# Nanobody substitutions against a PCRF domain-containing protein

The target was a PCRF domain-containing protein from Chloroflexota, possibly a single domain of it.

Target sequence: MDALKQEVRQAWEERVIEAQTKIWETIEPELARWQYEQMNAQRLLSKAQDQAGRETWQTQVDVYQMLVIEAENDLEKEQEELALCEAMIAEIDADLAASD

Starting nanobody, numbered sequentially along the chain: QVQLQESGGGLVQAGGSLRLSCAASGRTDSIEYMGWFRQAPGKEREFVAAIRLSSGNTYDADSVKGRFAISRDNAKNTVYLQMNSLKPEDTAVYYCAAFNIVLSGGSPRIEVYWGQGTQVTVSS

Co-folded model of the target and the binder:
């Protein structure tokens, strides 16, 4: 029983690592990059001197905003996965601690 | 290399609905996103909604959230904008756009293709 619980626990831990890896290696770097690019596009928009330039940089700002939202949604999804996995691990740990 | 053909614009009373369509043709295999922008008289063009073609994930501007819905038909390379609860302030030329983000040496570049626009007029 305890060996089986440890195998199930390990499966949840592997999902934690998978979610953390996505956050650290992909989602957070993308979010930071898109926020930076949006800020730079906003600066260039403020300096635009004709309608063509304003439309160009406004489009960039809007697309980077969409990318920021996409990355924020991906982050929230993985944070919810982490919370689920951590709750399941805590339940297993409580069960193991209750065993004598 | 990408052509966009819009349809579905017109005149509608406030509170009414319209459905815009945009069909993409040409070199469509590189398109990551399609969406809609609009430009009202005397105003700058603004983002309305977009969809990532691979995932179906959608993104709406705050001004249209809950009233407009973008959707796709990948088999037809077509996106739709369902516009409900229309208001006079929604009056604009609506432009279809197709775009993708190209990462070259760590610097992103956005390639955008535009349609000709379709007029939407909402009367009070």
């Amino acid at each position: 029983m305890d060996a089986l619980k440890q195998e199930v626990r390990q499966a949840w831990e592997e999902r934690v690592i998978e979610a953390q890896t996505k956050i650290w290696e992909t989602i957070e770097p993308e979010l930071a990059r898109w926020q930076y690019e949006q800020m730079n596009a906003q600066r260039l928009l403020s300096k635009a001197q004709d309608q063509a330039g304003r439309e160009t940089w406004q489009t960039q700002v809007d697309v980077y905003q969409m990318l920021v939202i996409e990355a924020e949604n991906d982050l929230e999804k993985e944070q919810e996965e982490l919370a689920l996995c951590e709750a399941m691990i805590a339940e297993i740990d409580a069960d193991l601690a209750a065993s004598d | 290399q990408v052509q966009l053909q819009e349809s579905g614009g017109g005149l509608v009373q406030a509170g009414g609905s319209l459905r815009l369509s945009c069909a993409a043709s040409g070199r469509t295999d590189s398109i990551e996103y399609m969406g809609w922008f609009r430009q009202a008289p005397g105003k700058e063009r603004e983002f309305v909604a977009a969809i990532r073609l691979s995932s179906g994930n959608t993104y709406d501007a705050d001004s249209v959230k809950g009233r407009f819905a973008i959707s796709r038909d990948n088999a037809k390379n077509t996106v739709y904008l369902q516009m409900n609860s229309l208001k006079p302030e929604d009056t604009a030329v609506y432009y279809c756009a197709a775009f993708n983000i190209v990462l070259s040496g760590g610097s992103p570049r956005i390639e955008v293709y535009w349609g000709q626009g379709t007029q939407v007029t909402v009367s009070s």

All structures and binding outcomes here were predicted by computation, and none was measured.

## CDR contacts from target Gln60 to Glu70

The first trial changed binder tyrosine 33 to asparagine and serine 107 to methionine. It ranked lower than the parent sequence, the best design so far, which was replaced only when a variant ranked higher. In CDR1, Tyr33 had rested against target Met66 and Leu67 and hydrogen-bonded to Glu70, while Ser107 in CDR3 had no consistent partner. Asparagine offers less reach and nonpolar surface than tyrosine, but the variant could not be placed reliably, so its contacts were unknown.

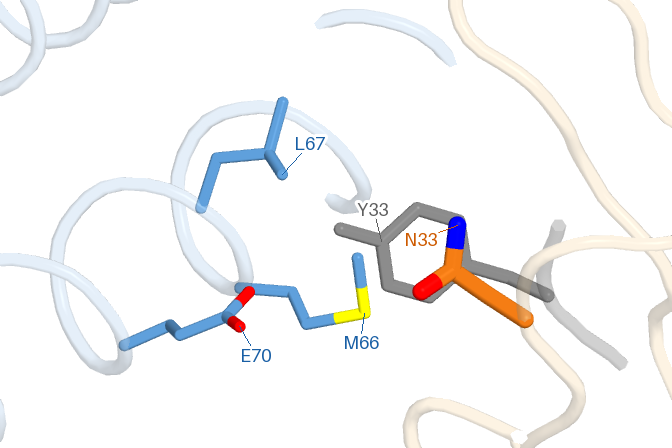
Tyrosine 33 to asparagine near target Met66, Leu67 and Glu70, with the old side chain in gray, the new one in orange and target residues in blue. These views use one predicted model apiece and draw its polar contacts as dashes; some don't hold up in repeat predictions, and the text doesn't count them.

Trial 2, tyrosine 59 to lysine with isoleucine 110 to valine, ranked far lower. Tyr59 in CDR2 had lain against target Met66 and Glu70, hydrogen-bonding to the latter. Ile110 in CDR3 had nestled among target Gln60, Val63 and Tyr64. The substitutions removed a ring and shortened a hydrophobic side chain, but no dependable model emerged to show which mattered.

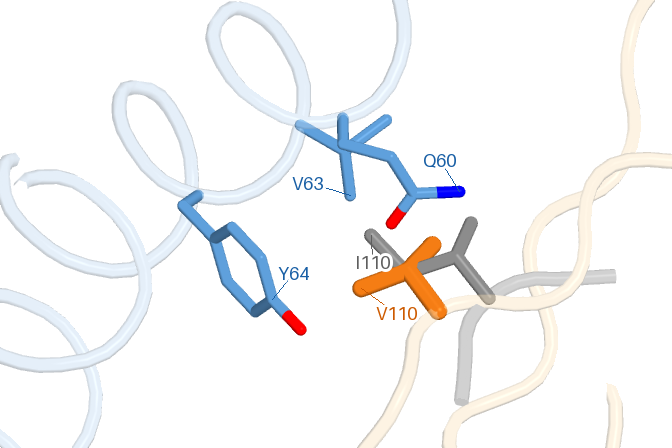
Isoleucine 110 to valine beside target Gln60, Val63 and Tyr64.

Trial 3 combined arginine 52 to serine, tyrosine 59 to tryptophan and isoleucine 110 to tyrosine, and also ranked far lower. Arg52 in CDR2 had formed a salt bridge with target Glu70, which neutral serine cannot do. That loss may have contributed, as may the added bulk at the other positions, though the binding geometry was unresolved.

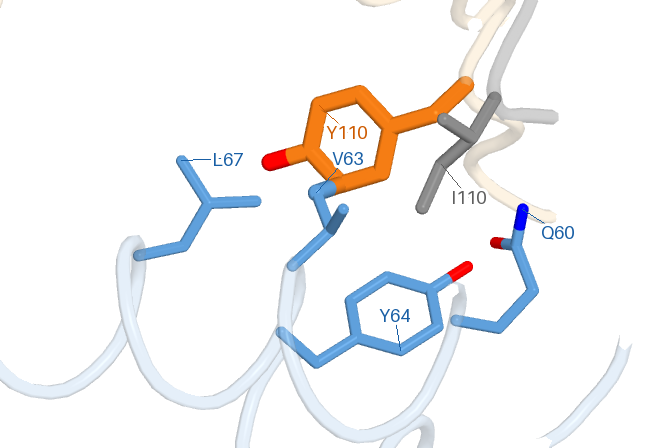
Isoleucine 110 to tyrosine among target Gln60, Val63, Tyr64 and Leu67.

Changing tyrosine 33 to methionine, tyrosine 59 to arginine and proline 108 to isoleucine gave a lower rank in trial 4. Pro108 in CDR3 had sat against target Trp34, Glu37 and Tyr64. Both hydroxyl groups that had bonded to target Glu70 were gone, but with the nanobody's placement uncertain, no single cause could be identified.

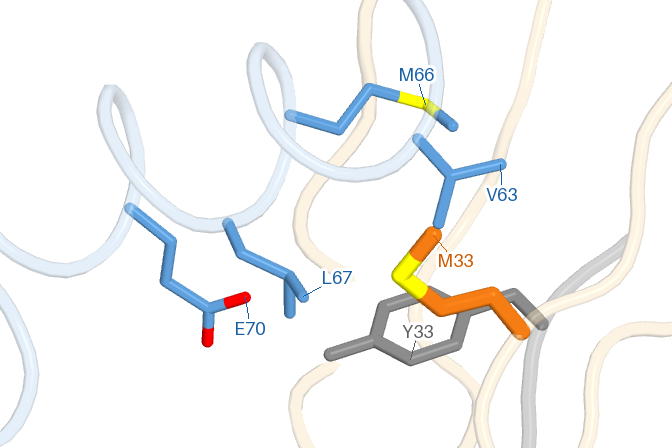
Tyrosine 33 to methionine near target Val63, Met66, Leu67 and Glu70.

Trial 5 changed tyrosine 33 to lysine and isoleucine 110 to serine. It ranked about level with the parent sequence and was not kept. Lys33 lay against target Met66 and Glu70 and formed a salt bridge with Glu70, a role suited to its long carbon chain and charged tip. Ser110 only grazed target Thr59, Gln60 and Val63.

The nanobody also shifted. Its Phe47 gained packing and a backbone hydrogen bond with target Gln65, and its Tyr59 reached target Asn73. It lost the hydrogen bonds from Arg45 to target Thr59 and from Tyr59 to target Glu70, along with Ile101's contact with target Leu67. Gains and losses apparently balanced, so neither original side chain was indispensable in this altered arrangement.

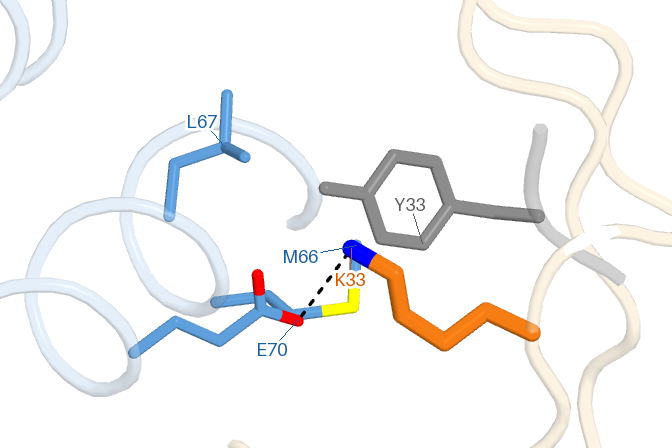
Tyrosine 33 to lysine beside target Met66, Leu67 and Glu70.

## CDR3 and its partners in CDR1 and CDR2

In trial 6, tyrosine 59 to arginine, phenylalanine 99 to tryptophan and leucine 103 to phenylalanine together ranked lower. Within CDR3, Phe99 had covered target Val63 and Met66, a good nonpolar match, whereas Leu103 had no regular contact. A larger ring at 99 might have crowded that patch, but the model was too uncertain to tell.

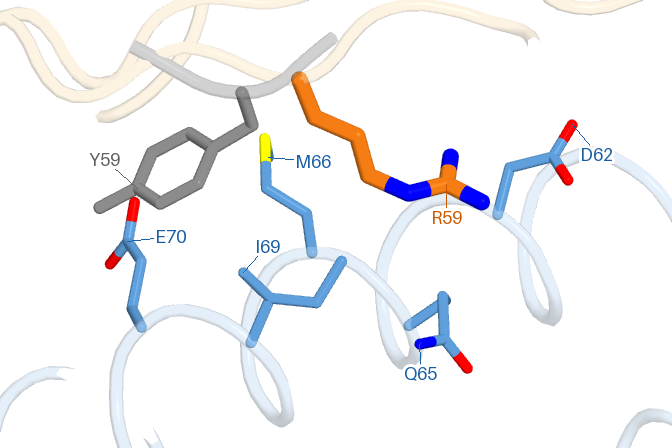
Tyrosine 59 to arginine near target Asp62, Met66, Ile69 and Glu70.

Trial 7 paired tyrosine 33 to methionine with isoleucine 110 to glutamine and ranked lower, with no well-defined complex. As in trial 5, position 110 became polar, but methionine could not supply lysine's salt bridge to target Glu70. That difference was only a possible explanation, since both positions differed between the trials.

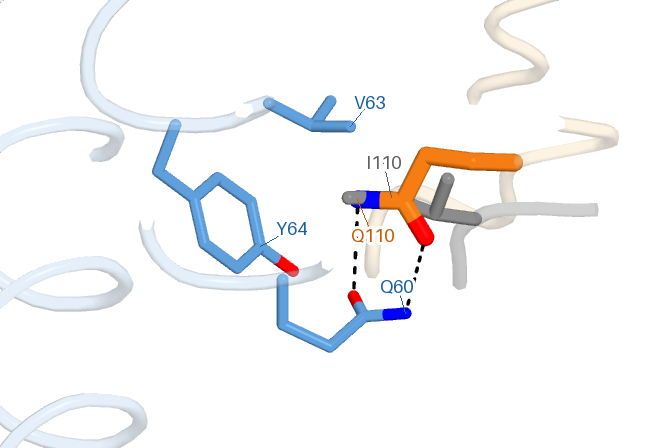
Isoleucine 110 to glutamine beside target Gln60, Val63 and Tyr64.

Tyrosine 59 to arginine returned in trial 8, alongside glycine 106 to alanine, and the pair ranked lower. Gly106 in CDR3 had made a backbone hydrogen bond to target Arg33, and alanine restricts backbone shapes more than glycine does. No trustworthy placement showed whether this mattered. Although arginine seemed a natural partner for target Glu70, every variant carrying it at 59 had ranked lower.

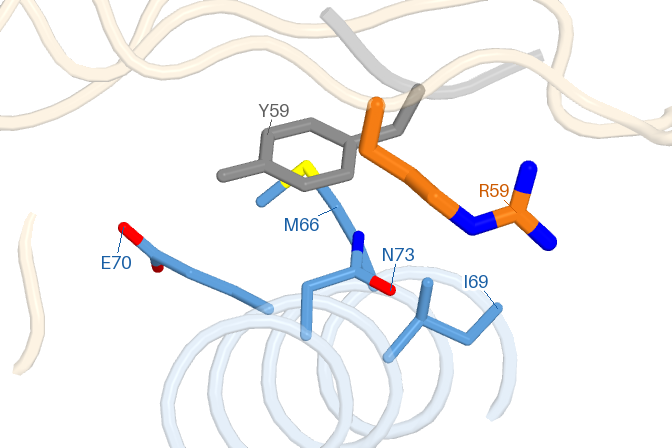
Tyrosine 59 to arginine near target Met66, Ile69, Glu70 and Asn73.

Trial 9 changed tyrosine 33 to tryptophan and phenylalanine 99 to glutamine, and ranked far lower. Both original rings had touched target Met66. Enlarging one and replacing the other with a polar amide may have disrupted their shared hydrophobic patch, though the new contacts could not be established.

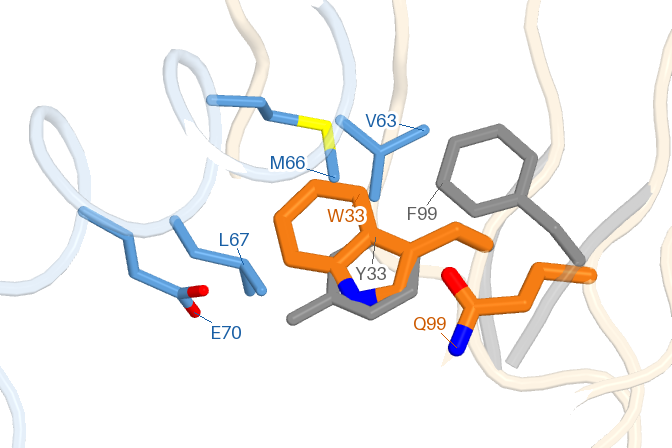
Tyrosine 33 to tryptophan and phenylalanine 99 to glutamine, laid onto the parent sequence's pose near target Val63, Met66, Leu67 and Glu70.

Trial 10 introduced glycine 106 to glutamine, proline 108 to tyrosine and valine 112 to arginine, and the rank fell sharply. The first two positions had faced the surface around target Arg33 and Trp34, while Val112 had only brushed target Thr59. All three CDR3 side chains grew, so crowding was plausible, but there was no reliable structure to confirm it.

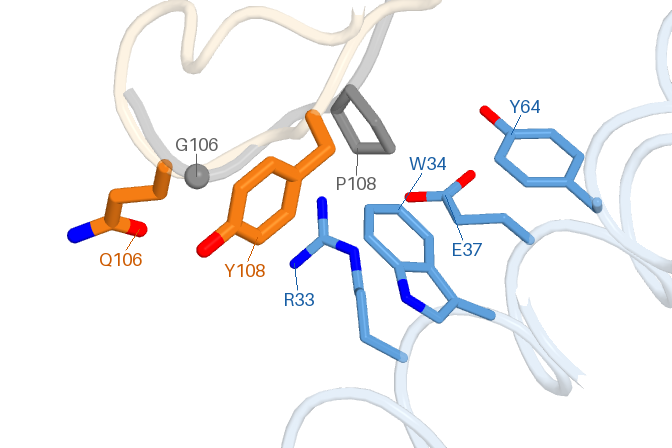
Proline 108 to tyrosine and glycine 106 to glutamine near target Arg33, Trp34, Glu37 and Tyr64.

With tyrosine 33 to aspartate, tyrosine 59 to phenylalanine and isoleucine 110 to leucine, trial 11 ranked lower. Aspartate put a negative charge at a position that had faced target Glu70, and phenylalanine lacked the hydroxyl that had bonded to it. Repulsion was a reasonable inference, although this complex too was poorly defined.

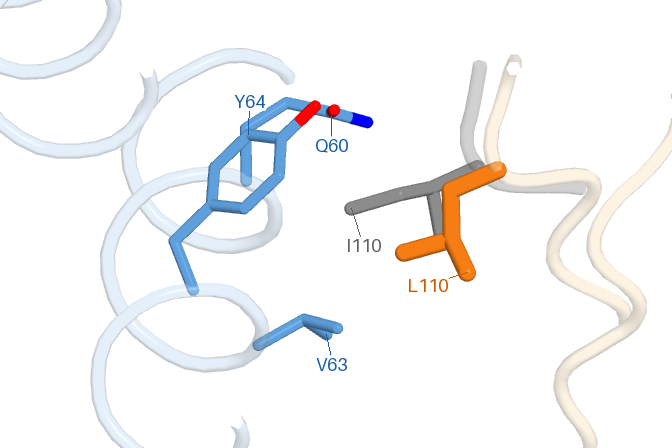
Isoleucine 110 to leucine, laid onto the parent sequence's pose beside target Gln60, Val63 and Tyr64.

## The surfaces around target Thr59, Asp74 and Arg33

Trial 12 changed tyrosine 59 to asparagine and valine 112 to phenylalanine. It ranked far higher and became the parent sequence. Asn59 still touched target Met66 but gave up the contacts with Glu70. Phe112 packed against target Thr59 and Val63, extending the nonpolar contact where valine had scarcely reached. Elsewhere, binder Tyr33 added packing against target Glu70, Ile101 reached target Trp34, and Phe37 moved from target Asp62 to Thr59.

The new ring offered a plausible explanation, though neither substitution was tested alone. The result also showed that Tyr59's hydrogen bond was dispensable, so its loss alone was unlikely to explain the earlier declines.

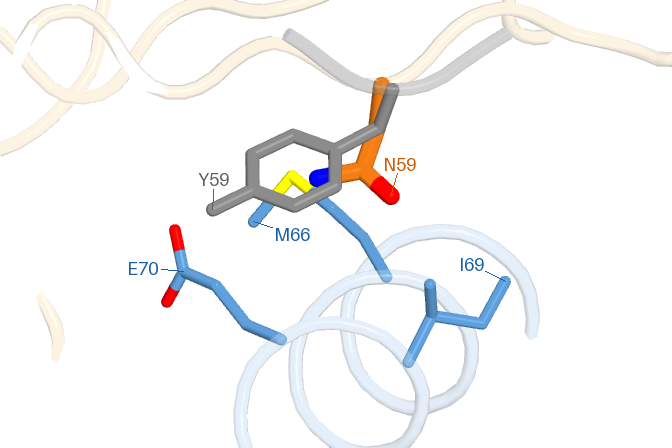
Tyrosine 59 to asparagine beside target Met66, Ile69 and Glu70.

Serine 55 to arginine and leucine 103 to isoleucine ranked higher in trial 13, and both were carried forward. Ser55 in CDR2 had lacked a stable partner, whereas the long, positive Arg55 formed a salt bridge with target Asp74. Binder Asn57 also gained a hydrogen bond to target Glu70. Leu103 had by then skimmed target Arg33 and Trp34, and Ile103 skimmed only Arg33, so the new polar contacts seemed the likelier source of the gain.

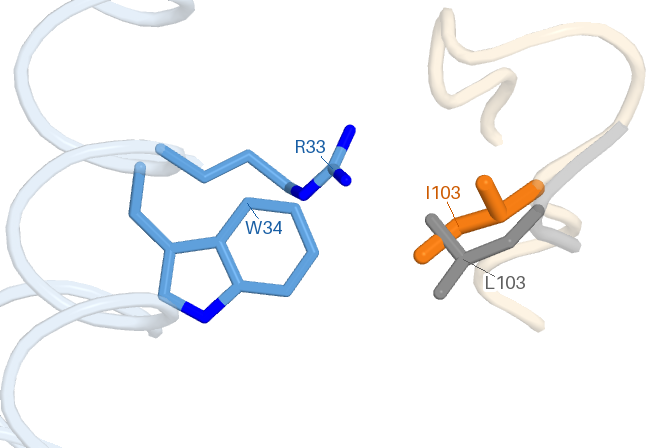
Leucine 103 to isoleucine near target Arg33 and Trp34.

Trial 14 combined isoleucine 31 to threonine, glutamate 32 to glutamine and proline 108 to threonine. Ranking higher again, it became the parent sequence. The two CDR1 positions had no lasting target contact before or after. Thr108 lost proline's contact with target Trp34 but kept those with Glu37 and Tyr64, and added hydrogen bonds to Arg33 and Glu37. A small residue able to both donate and accept hydrogen bonds probably suited this charged pair, although indirect effects from CDR1 remained possible.

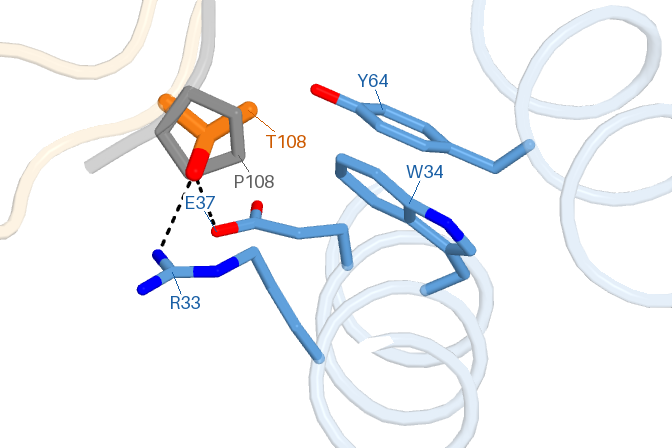
Proline 108 to threonine among target Arg33, Trp34, Glu37 and Tyr64.

## CDR3 packing from target Trp34 to Leu67

Trial 15, isoleucine 101 to phenylalanine with phenylalanine 112 to tyrosine, ranked lower. Ile101 had spanned target Trp34 and Leu67, whereas Phe101 touched Val63 and Leu67. Tyr112 kept the packing on target Thr59 and Val63 and added a hydrogen bond to Gln60, and binder Arg45 gained one to target Thr59. Losing target Trp34 may have outweighed these additions, since hydrogen bonds must also repay the cost of displacing water.

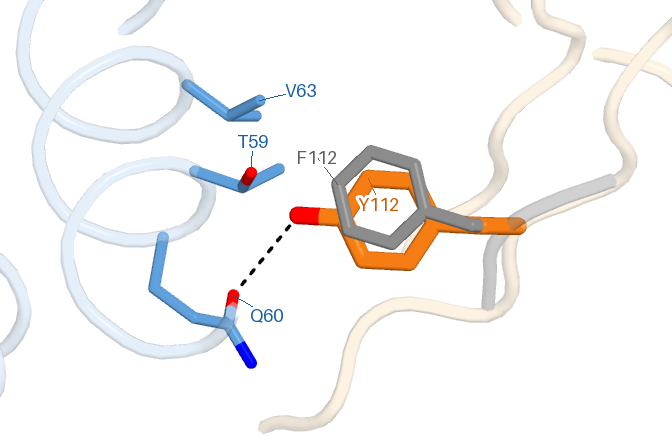
Phenylalanine 112 to tyrosine beside target Thr59, Gln60 and Val63.

Alanine 50 to leucine, arginine 109 to lysine and isoleucine 110 to leucine ranked far lower in trial 16. In CDR2, Leu50 pressed against target Met66, which alanine had hardly touched. Lys109 kept a marginal contact with target Tyr64, and Leu110 kept isoleucine's partners. However, binder Phe99 lost target Met66, and Phe47 lost its backbone hydrogen bond to target Asp62. The bulkier Leu50 may have displaced these neighbors. An unfavorable approach between binder Glu44 and target Glu55 disappeared, evidently without compensating.

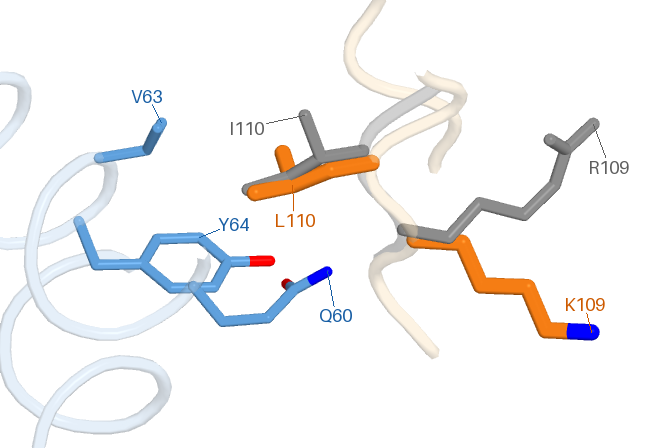
Isoleucine 110 to leucine and arginine 109 to lysine near target Gln60, Val63 and Tyr64.

Trial 17 changed isoleucine 103 to glycine and threonine 108 to histidine, and ranked lower. In this parent sequence Ile103 had packed against target Arg33, a contact that glycine lost. His108 touched target Arg33 and Trp34 and kept the hydrogen bond to Glu37, but lost the bond to Arg33 and the packing on Glu37 and Tyr64. These losses, or a floppier loop, may have outweighed the renewed separation of binder Glu44 from target Glu55.

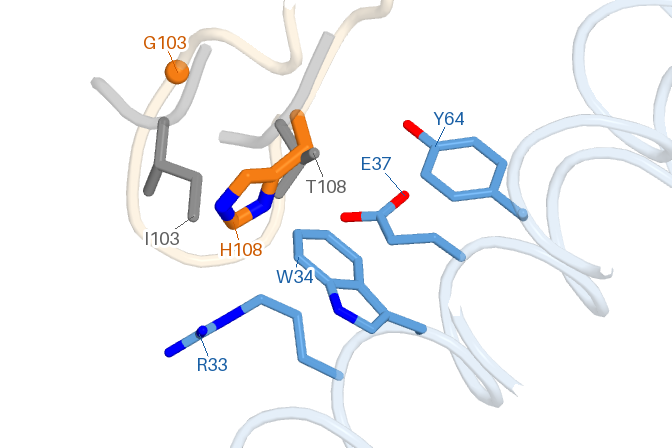
Threonine 108 to histidine and isoleucine 103 to glycine near target Arg33, Trp34, Glu37 and Tyr64.

## The whole interface

The best design came from trial 14. It carried Thr31, Gln32, Arg55, Asn59, Ile103, Thr108 and Phe112, ranked far higher than the starting nanobody, and had a confidently predicted interface.

Final sequence: QVQLQESGGGLVQAGGSLRLSCAASGRTDSTQYMGWFRQAPGKEREFVAAIRLSRGNTNDADSVKGRFAISRDNAKNTVYLQMNSLKPEDTAVYYCAAFNIVISGGSTRIEFYWGQGTQVTVSS

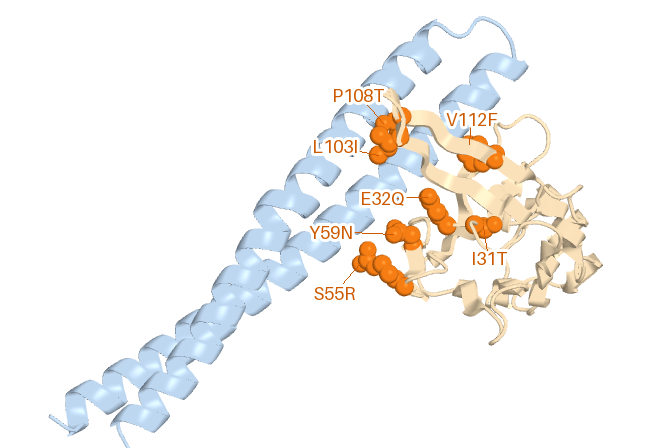
The final complex, with the target in pale blue, the binder in pale orange and side chains that differ from the start as orange spheres.

The predictions favored close nonpolar cover of a helical target surface. Binder Tyr33 and Phe99 shared target Met66, Ile101 linked target Trp34 and Leu67, and Ile110 and Phe112 met at target Val63. Framework residues extended this cover, with Phe37 and Trp114 on target Thr59 and Phe47 on target Asp62 and Met66.

Around that core, the predictions favored complementary polar groups. Target Glu70 took a salt bridge from binder Arg52 and hydrogen bonds from Tyr33 and Asn57, while target Asp74 paired with Arg55. Small, polar Thr108 suited target Arg33 and Glu37, with Ile103 alongside. In the framework, Gln39 hydrogen-bonded to target Glu55, and Glu44 paired with target Arg54 despite lying near Glu55.

Because substitutions always came in groups, the warnings applied to combinations. The predictions disfavored variants with long or bulky replacements at binder position 59, larger residues at 108, added bulk at 50, an acid at 33, or replacement of Arg52, Phe99 or Ile101. Overall, they favored adding contacts at the margins while preserving the packing on target Trp34, Val63, Met66 and Leu67.